Side-chain replacements in a nanobody against a Nudix hydrolase domain

The target is a Nudix hydrolase domain-containing protein from Pseudomonadota.

Target sequence: MTVWRPSQSIKVKALGLHWRAGRLLAAEVEDDKGRIKGVRPLGGTVEFGETWQQTLIREFREELDVDVKIDGVPLVLENIFRHEGMVGHEILFVAPVLFPEGAFAEATMIQFREDNGVLCTARWFSLKSLRLHGIPLFPEGLAEALSSGVRGDKGGKSETASSRPFNMN

Starting nanobody, numbered sequentially along the chain: EVQLQESGGGLVQAGGSLRLSCAASGRTSSIYAMGWFRQAPGKEREFVAEIYVEDGGTYYADSVKGRFTISRDNAKNTVYLQMNSLKPEDTAVYYCAALAFDGYITTYWGQGTQVTVSS

Folding the sequences together gives this model.
Amino acid sequence: MTVWRPSQSIKVKALGLHWRAGRLLAAEVEDDKGRIKGVRPLGGTVEFGETWQQTLIREFREELDVDVKIDGVPLVLENIFRHEGMVGHEILFVAPVLFPEGAFAEATMIQFREDNGVLCTARWFSLKSLRLHGIPLFPEGLAEALSSGVRGDKGGKSETASSRPFNMN
Amino acid sequence: EVQLQESGGGLVQAGGSLRLSCAASGRTSSIYAMGWFRQAPGKEREFVAEIYVEDGGTYYADSVKGRFTISRDNAKNTVYLQMNSLKPEDTAVYYCAALAFDGYITTYWGQGTQVTVSS
């Protein structure tokens, strides 16, 4: 049985940040043995011919059957990582998304299936709780970027491909 | 490494109340959330309520919201489920669960306690 390994290409990903009462919706990330090593926001790979915005809309529709609206400018991250001796390389657009009114408003968790049929569980986490208990938020650096941005005013400068994330509403 | 012991189940008339308790022991410092699930005969185990250790945030299944309250002891090793306005459809085995992180996220389960609500 094959386990996942990074491809030898640069992948472009889009991740949607859904916040509810200061908590981020994040899905469980498994290691090779099926153990949950941390969490990550929902989203997926940008397909040929798609913008990252179209990717977010498609992925949330496919996985959660919700039509999201993108709310704000994206944080752009580069993630170079090692998994089982292989190097993976991703460029990620990470942006806030709004769910339709009432969608999952009372849910404590969301279960969905990825393309490989694996059942995944997503929950809402505070960044403080993740840090306090040492639970990794993938990709590396995301939790720090989101924490450092929480003190800024809304309506800041317009930037494309910024090295500094904008604050979340 | 974490052990959970439920108590407080029993038989109660519709409209009545029960309070379930769950005491955690072992490596309790790794627990970041505790909660309750239930399983009726012939049905899948379903979420009821949970509480987060860090900030005391609570979450409830739609079917119990407004009737059940989860709370945690100041000692941080025991959680409670106050069940009010009980209905026959609340009849189930109630399981305590603890979510812990020690390099991996692990769910620990109690043995379960029966709650029966008569009409």
């Amino acid at each position: 049985m094959t386990v996942w390994r990074p491809s030898q290409s640069i992948k472009v990903k889009a991740l949607g940040l859904h916040w509810r009462a200061g908590r981020l919706l994040a899905a469980e990330v498994e290691d090779d043995k099926g153990r949950i090593k941390g969490v990550r926001p929902l989203g997926g790979t940008v397909e040929f011919g798609e913008t990252w915005q179209q990717t977010l809309i498609r992925e949330f529709r496919e996985e959660l059957d919700v039509d999201v609206k993108i709310d704000g400018v994206p944080l752009v991250l580069e993630n170079i990582f090692r998994h089982e001796g292989m190097v993976g390389h991703e460029i990620l657009f990470v942006a806030p998304v709004l769910f339709p009114e009432g969608a999952f408003a009372e849910a404590t968790m969301i279960q969905f299936r990825e393309d490989n049929g694996v059942l995944c569980t997503a929950r809402w986490f505070s960044l403080k709780s993740l840090r306090l208990h040492g639970i990794p938020l993938f990709p590396e650096g995301l939790a720090e970027a989101l924490s450092s941005g929480v003190r800024g005013d809304k309506g800041g400068k317009s930037e494309t491909a910024s090295s500094r994330p904008f604050n979340m509403n | 490494e974490v052990q959970l012991q439920e108590s407080g189940g029993g038989l109660v008339q519709a409209g009545g109340s029960l309070r379930l308790s769950c005491a955690a022991s072992g490596r309790t410092s790794s627990i970041y959330a505790m909660g309750w699930f239930r399983q009726a005969p012939g049905k899948e185990r379903e979420f009821v309520a949970e509480i987060y250790v860090e900030d005391g945030g609570t979450y409830y299944a739609d079917s119990v919201k407004g009737r059940f309250t989860i709370s945690r002891d100041n000692a941080k090793n025991t959680v409670y489920l106050q069940m009010n306005s009980l209905k026959p459809e609340d009849t189930a085995v109630y399981y305590c669960a603890a979510l812990a992180f020690d390099g991996y996220i692990t769910t620990y389960w109690g043995q379960g306690t029966q709650v029966t609500v008569s009409s």

Every structure and outcome here is a computed prediction, and none is a laboratory measurement.

1. Problem: The binder's Glu54, in CDR2, hydrogen-bonds to target Ser126, forms a salt bridge with Lys128 and rests against Ser129 and Leu132. Its Tyr104, in CDR3, hydrogen-bonds to target Arg35 and lies along Ile36 and Lys37. Are Glu54Thr and Tyr104Glu together tolerated without loss of predicted affinity? Solution: No, predicted affinity drops, and the starting design remains the running best. The variant has no reliable placement on the target. Losing either the salt bridge or the aromatic ring could be responsible.

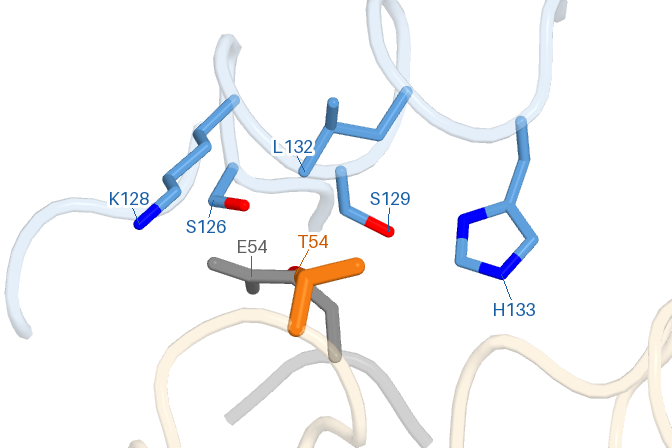
Glu54Thr near target Ser126, Lys128 and Ser129, with the old side chain gray, the new one orange and target residues blue. Only one of the repeated predictions is pictured each time, with dashes for its possible hydrogen bonds; the text counts only contacts that most of the models share.

2. Problem: Would Glu54Tyr alone, replacing the binder's acid beside target Ser126 and Lys128, disrupt modelled binding? Solution: Yes, modelled binding suffers, and Glu54 stays. No dependable pose emerges. Tyrosine can hydrogen-bond, but it is bulky and uncharged, so it probably cannot stand in for a carboxylate next to lysine.

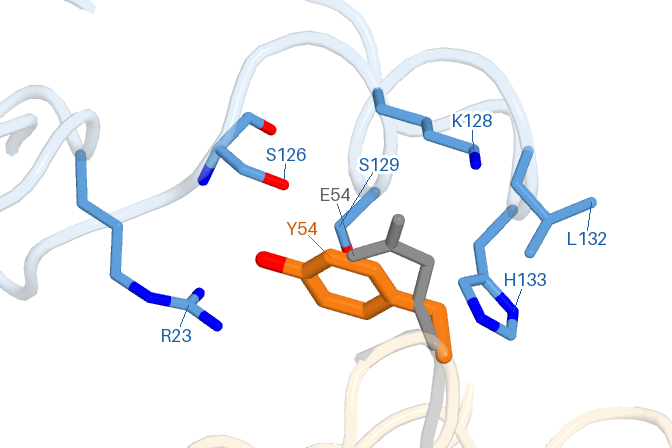
Glu54Tyr laid onto the earlier design's pose, near target Ser126, Lys128 and Ser129.

3. Problem: The binder's Tyr104 lies along target Arg35, Ile36 and Lys37. How does Tyr104Asp alter predicted recognition of the target? Solution: Predicted recognition worsens, so Tyr104 is kept. The variant's position on the target is uncertain. An acid might seem suited to arginine and lysine, but their long side chains also offer a surface for a ring, which aspartate is probably too short to cover.

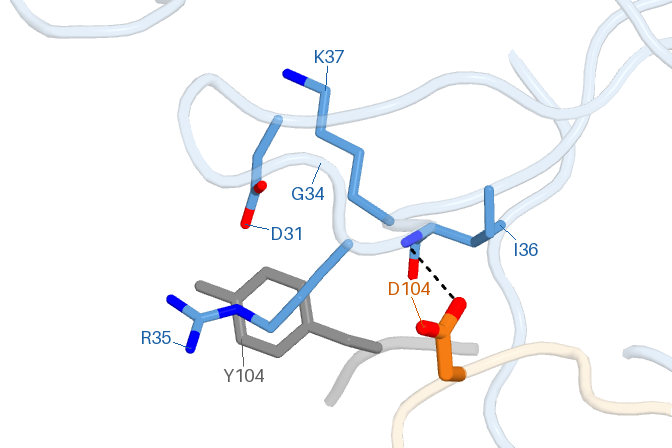
Tyr104Asp beside target Arg35, Ile36 and Lys37.

4. Problem: The binder's Ile31, in CDR1, only grazes target His133. Is the Ile31Thr variant expected to bind less well than the running best? Solution: No, it is expected to bind about as well, and the running best is unchanged. Threonine makes the same glancing contact, which suggests that this position contributes little.

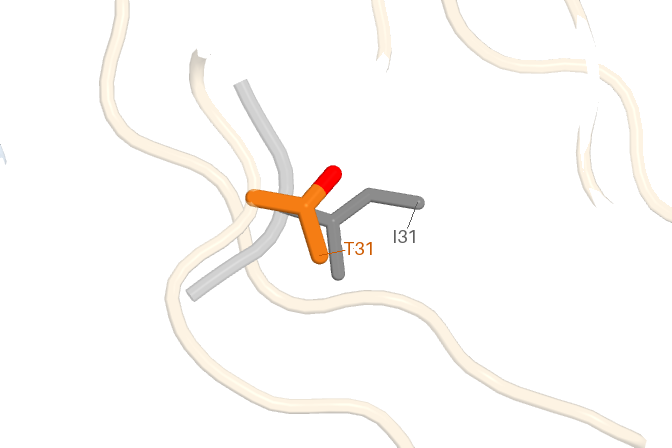
Ile31Thr, with no target residue close enough to be drawn.

5. Problem: The binder's Tyr52, in CDR2, brushes target Arg23, Trp124 and Ser129, while its Thr107, in CDR3, has no lasting target contact. Tyr52Gln with Thr107Gln would impair predicted recognition: true? Solution: Not true. Predicted recognition improves, and both replacements enter the running best. Gln52 brushes only Arg23, Gln107 still has no consistent partner, and the binder's Asp62 no longer rests against target Glu106. Parting those two acids may help, but the contacts do not clearly explain the gain, and neither replacement can be credited alone.

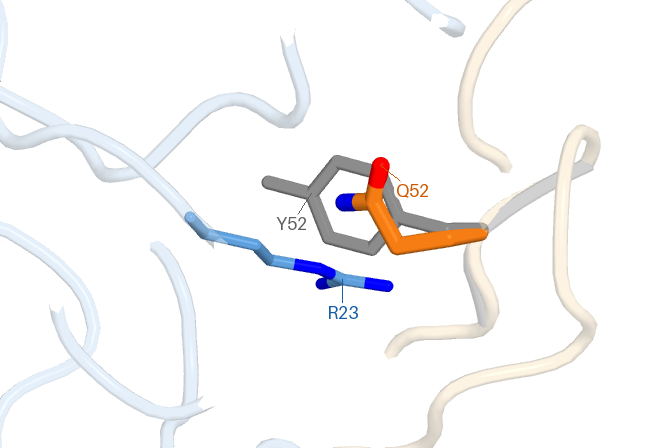
Tyr52Gln near target Arg23, with the old binder laid onto the new pose.

6. Problem: In the new running best, the binder's Tyr104 still hydrogen-bonds to target Arg35 and lies against Ile36 and Lys37. Is Tyr104Asp predicted to bind more strongly in this background? Solution: No, it is predicted to bind far more weakly and is set aside. Again no credible pose is found. The glutamines elsewhere apparently do not make up for the missing ring.

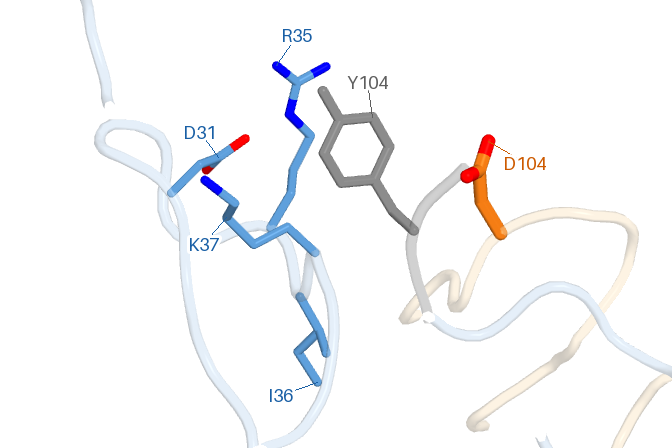
Tyr104Asp next to target Asp31, Arg35, Ile36 and Lys37.

7. Problem: Tyr104Asn puts a neutral amide in place of the binder's ring along target Arg35 to Lys37. Is it tolerated without loss of predicted affinity? Solution: No, predicted affinity falls sharply, and tyrosine stays. The complex cannot be modelled with confidence. Since asparagine fares badly too, negative charge is unlikely to be the whole trouble with aspartate; both lack tyrosine's reach and flat surface.

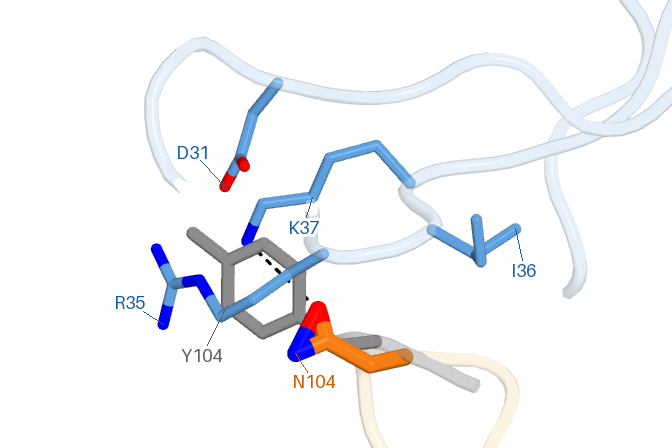
Tyr104Asn beside target Arg35, Ile36 and Lys37.

8. Problem: The binder's Glu54 contacts target Ser126, Lys128 and Ser129, and its Phe101, in CDR3, sits against target Gly134, Ile135 and Pro136. Would Glu54Gln with Phe101Val disrupt modelled binding? Solution: Yes, severely, and neither is carried forward. The variant finds no settled position. Glutamine keeps glutamate's shape without its charge, while valine offers less nonpolar surface than phenylalanine, and this round cannot separate the two effects.

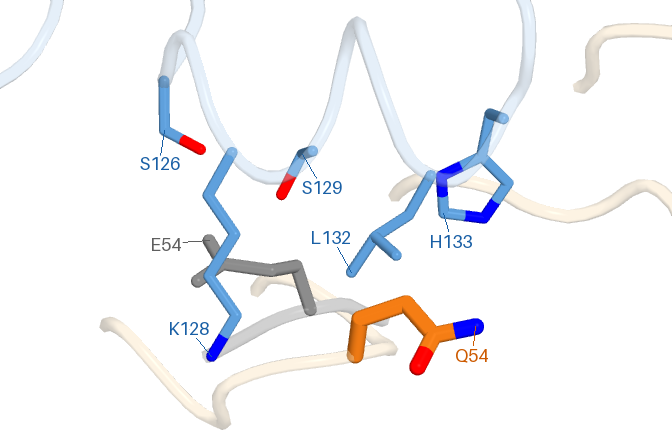
Glu54Gln near target Ser126, Lys128 and Ser129.

9. Problem: Tyr104Val places a small hydrophobic side chain where the binder's tyrosine meets target Arg35, Ile36 and Lys37. How does it alter predicted recognition? Solution: Predicted recognition becomes much worse, and the running best stands. No trustworthy pose results. Acidic, neutral polar and small nonpolar side chains have now all fared poorly here, suggesting that the site favors a large ring with a hydrogen-bonding tip.

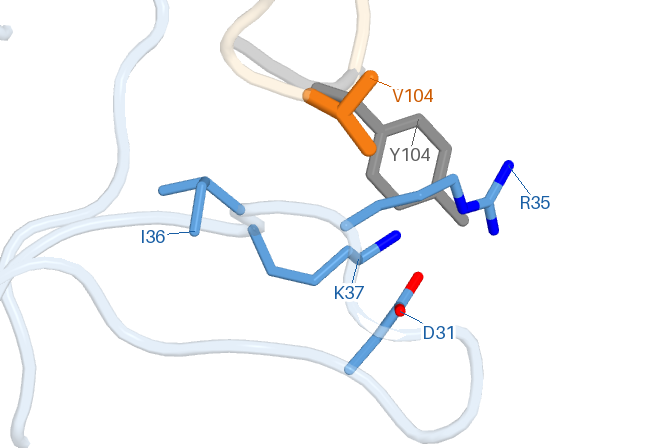
Tyr104Val beside target Arg35, Ile36 and Lys37.

10. Problem: In the binder's CDR1, Ile31 skims target His133, and Tyr32 nestles against target Phe125, His133 and Ile135. Is the variant with Ile31Val and Tyr32Ile expected to bind less well than the running best? Solution: Yes, weaker binding is expected, and both are dropped. Its placement is unresolved. Position 31 accepted threonine earlier, so losing the Tyr32 ring is the likelier cause, though that replacement is not tested alone.

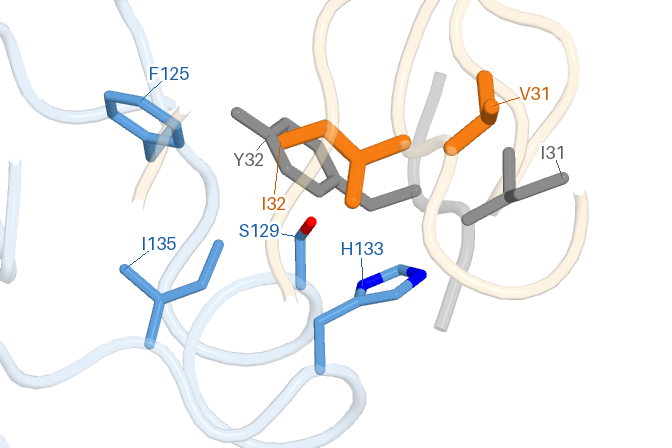
Tyr32Ile and Ile31Val near target Phe125, His133 and Ile135.

11. Problem: The binder's Glu54 pairs with target Ser126 and Lys128, and its Phe101 covers target Gly134 to Pro136. Glu54Leu with Phe101Ala would impair predicted recognition: true? Solution: True, predicted recognition is greatly impaired, and the running best is retained. No convincing complex forms in the model. Leucine can make neither of glutamate's polar contacts, and alanine removes most of a hydrophobic side chain; either or both could account for the loss.

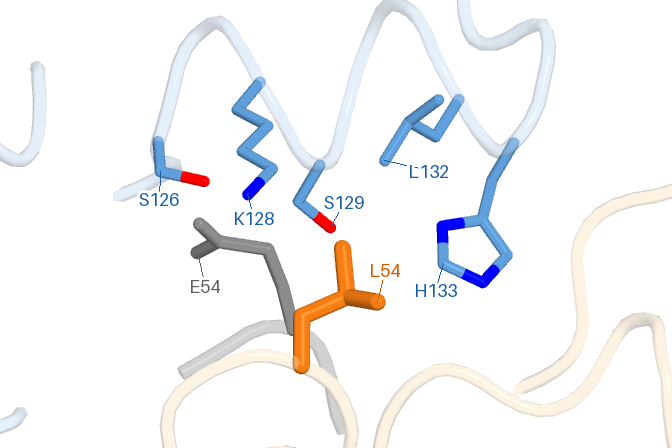
Glu54Leu near target Ser126, Lys128 and Ser129.

12. Problem: Phe101Ile alone replaces the binder's ring against target Gly134, Ile135 and Pro136. Is this variant predicted to bind more strongly? Solution: Yes, it is predicted to bind far more strongly and becomes the running best. The pose shifts: Ile101 rests against target Phe125, His133 and Ile135, and its backbone hydrogen-bonds to His133. The binder's Tyr32 leaves His133 and Ile135 and gains hydrogen bonds to target Arg23 and the backbone of Trp124 and Ser126, while its Glu54 stops leaning on Lys128. Isoleucine seems to fit this hydrophobic patch in a way that lets neighboring polar groups pair up. The earlier valine and alanine came with replacements at position 54, so their own effects remain unknown.

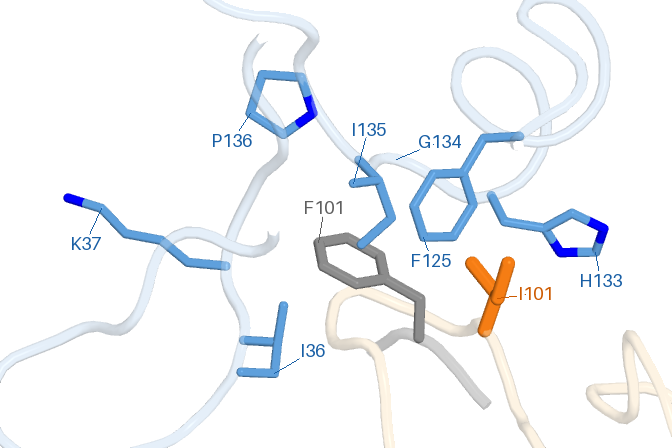
Phe101Ile among target Phe125, His133, Gly134, Ile135 and Pro136.

13. Problem: The binder's Glu50, in CDR2, rests on target Thr108, and its Asp102, in CDR3, makes faint contact with target His133. Are Glu50Leu and Asp102Ser together tolerated without loss of predicted affinity? Solution: No, the predicted loss is large, and both acids stay. The variant cannot be placed reliably. Leucine may be a poor neighbor for the threonine hydroxyl, or Asp102 may help shape its loop, but these modest contacts do not explain so large a drop.

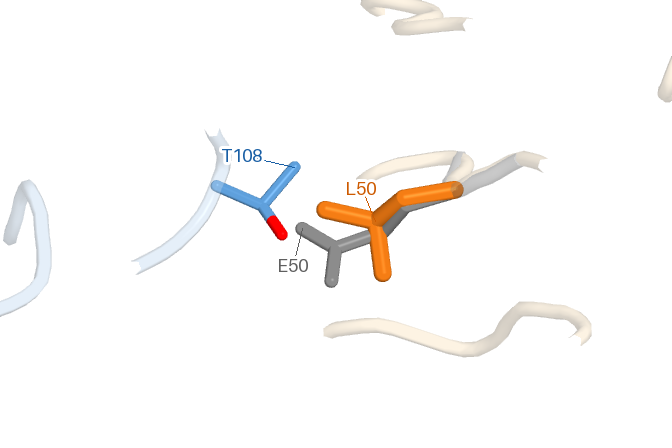
Glu50Leu laid onto the earlier design's pose, near target Thr108.

14. Problem: In the binder's CDR2, Glu50 touches target Thr108, and Tyr59 now lies against target Arg20, Glu106 and Thr108. Would Glu50His with Tyr59Lys disrupt modelled binding? Solution: Yes, modelled binding is badly disrupted, and the pair is discarded. The pose becomes uncertain. Together the replacements remove an acid and add a positive charge near Arg20, which may be unfavorable, but their separate shares are unknown.

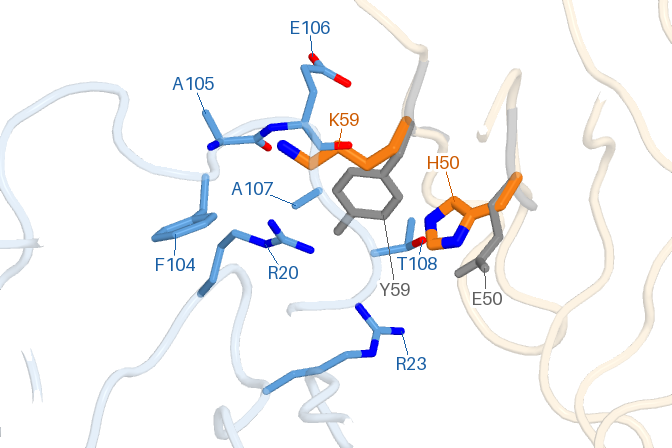
Tyr59Lys and Glu50His laid onto the earlier design's pose, near target Arg20, Glu106 and Thr108.

15. Problem: The binder's Tyr32 hydrogen-bonds to target Arg23 and the backbone of Trp124 and Ser126, and touches Phe125 and Ser129. How does Tyr32Trp alter predicted recognition? Solution: Predicted recognition worsens greatly, so Tyr32 remains. Tryptophan sits against target Trp124 and Phe125 but makes none of those hydrogen bonds. A ring alone appears insufficient; tyrosine's size and hydroxyl probably both matter.

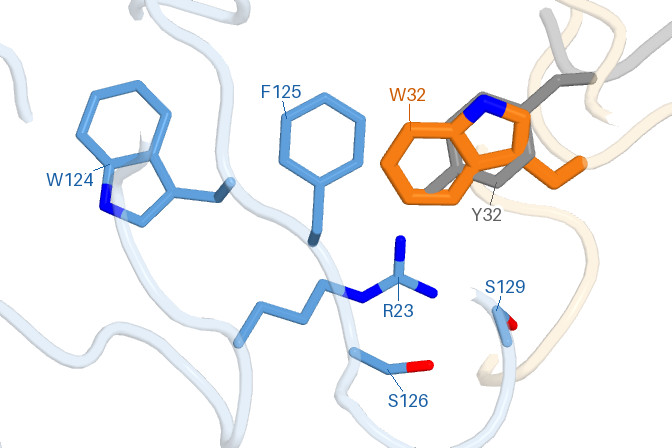
Tyr32Trp near target Arg23, Trp124, Phe125 and Ser126.

16. Problem: The binder's Asp55, in CDR2, forms a salt bridge with target Arg23. Is the Asp55Trp variant expected to bind less well than the running best? Solution: Yes, it is expected to bind much less well, and Asp55 is kept. No well-defined pose remains. Tryptophan can stack on arginine, but here it probably cannot repay the lost charge pair, and its bulk may crowd the loop.

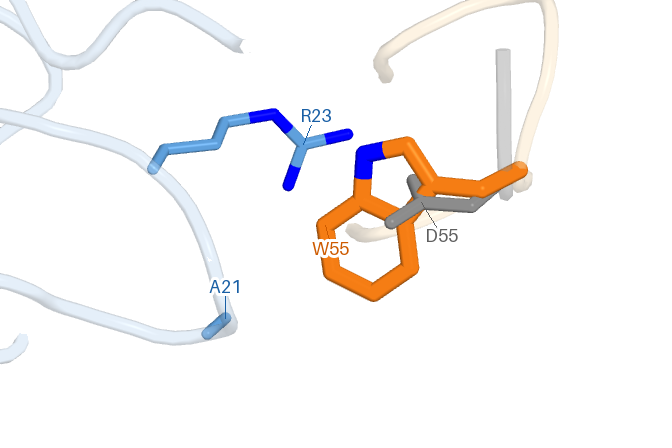
Asp55Trp laid onto the earlier design's pose, near target Ala21 and Arg23.

17. Problem: The binder's Tyr59 spans target Arg20, Glu106 and Thr108. Tyr59Lys on its own would impair predicted recognition: true? Solution: True, the predicted impairment is large, and the running best holds. The variant again lacks a dependable pose, so this replacement is harmful in the model even without Glu50His. Lysine might pair with Glu106, but it gives up the ring's broad surface and may be repelled by Arg20.

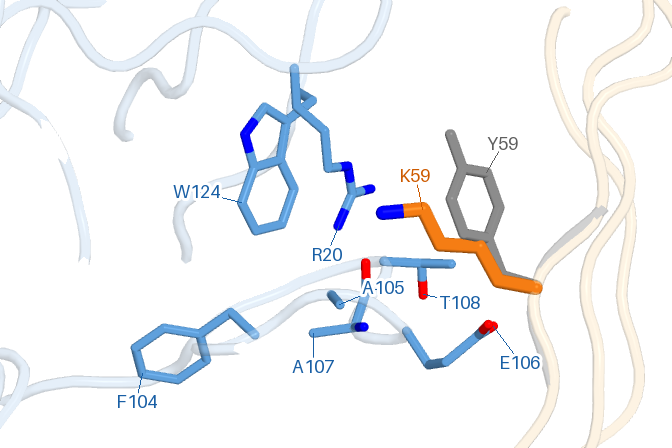
Tyr59Lys laid onto the earlier design's pose, near target Arg20, Glu106 and Thr108.

18. Problem: The binder's Gln52 now rests against target Arg23, and Gln52Tyr restores the starting residue. Is this variant predicted to bind more strongly? Solution: Yes, stronger binding is predicted, and it becomes the running best. Tyr52 also lies on Arg23, and the binder's Glu50 gains a hydrogen bond to target Thr108. Meanwhile the binder's Tyr32 loses its hydrogen bond to Arg23, and its Tyr59 leaves Thr108. The ring may offer arginine a better surface in the shifted pose. Tyrosine's earlier removal came with Thr107Gln and preceded that shift, so the two results need not conflict.

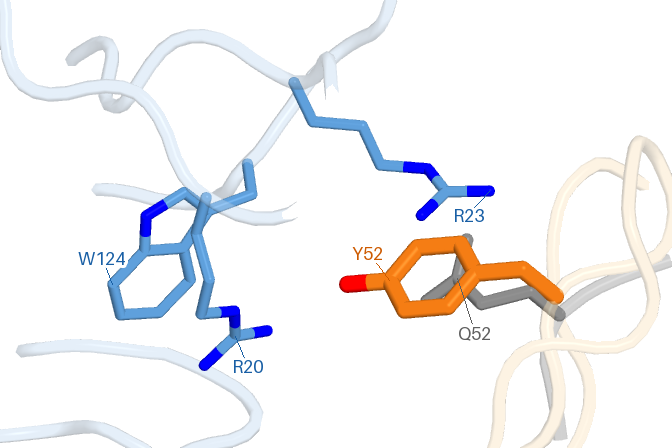
Gln52Tyr near target Arg20, Arg23 and Trp124.

The overall best is the design from round 18. It differs from the start only by Phe101Ile and Thr107Gln, has a confidently modelled interface, and is predicted to bind far better.

Final sequence: EVQLQESGGGLVQAGGSLRLSCAASGRTSSIYAMGWFRQAPGKEREFVAEIYVEDGGTYYADSVKGRFTISRDNAKNTVYLQMNSLKPEDTAVYYCAALAIDGYITQYWGQGTQVTVSS

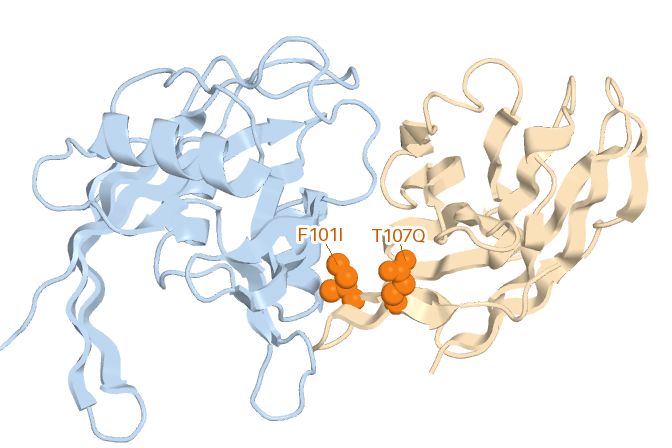
The whole final complex, with the target pale blue, the binder pale orange and side chains that differ from the start as orange spheres.

The predictions favor a binder that covers the target's Phe125, His133 and Ile135 patch with an aliphatic side chain, isoleucine at position 101 rather than phenylalanine. The binder's Ile105 shares this patch, and the backbones of its Gly103 and Ile105 hydrogen-bond to those of target His133 and Ile36. Nearby, the binder's Leu99 touches target Arg123 and its Gln107 hydrogen-bonds to it, though neither is tested alone.

They also favor tyrosines at four binder positions: 104 along target Arg35 to Lys37, 32 against the backbone of Trp124 and Ser126, 52 on Arg23, and 59 against Arg20 and Glu106. Among the binder's acids, Asp55 pairs with target Arg23, Glu54 hydrogen-bonds to Ser126, and Glu50, changed only in combination, hydrogen-bonds to Thr108. From the framework, Lys65 forms a salt bridge with target Glu106, and Phe47 rests on Thr108. Binder position 31 appears to have some freedom.

The predictions disfavor smaller side chains at binder position 104, even acids that seem to match the target's charge. They also disfavor tryptophan at 32, lysine at 59, and bulky neutral rings in place of the acids at 54 and 55.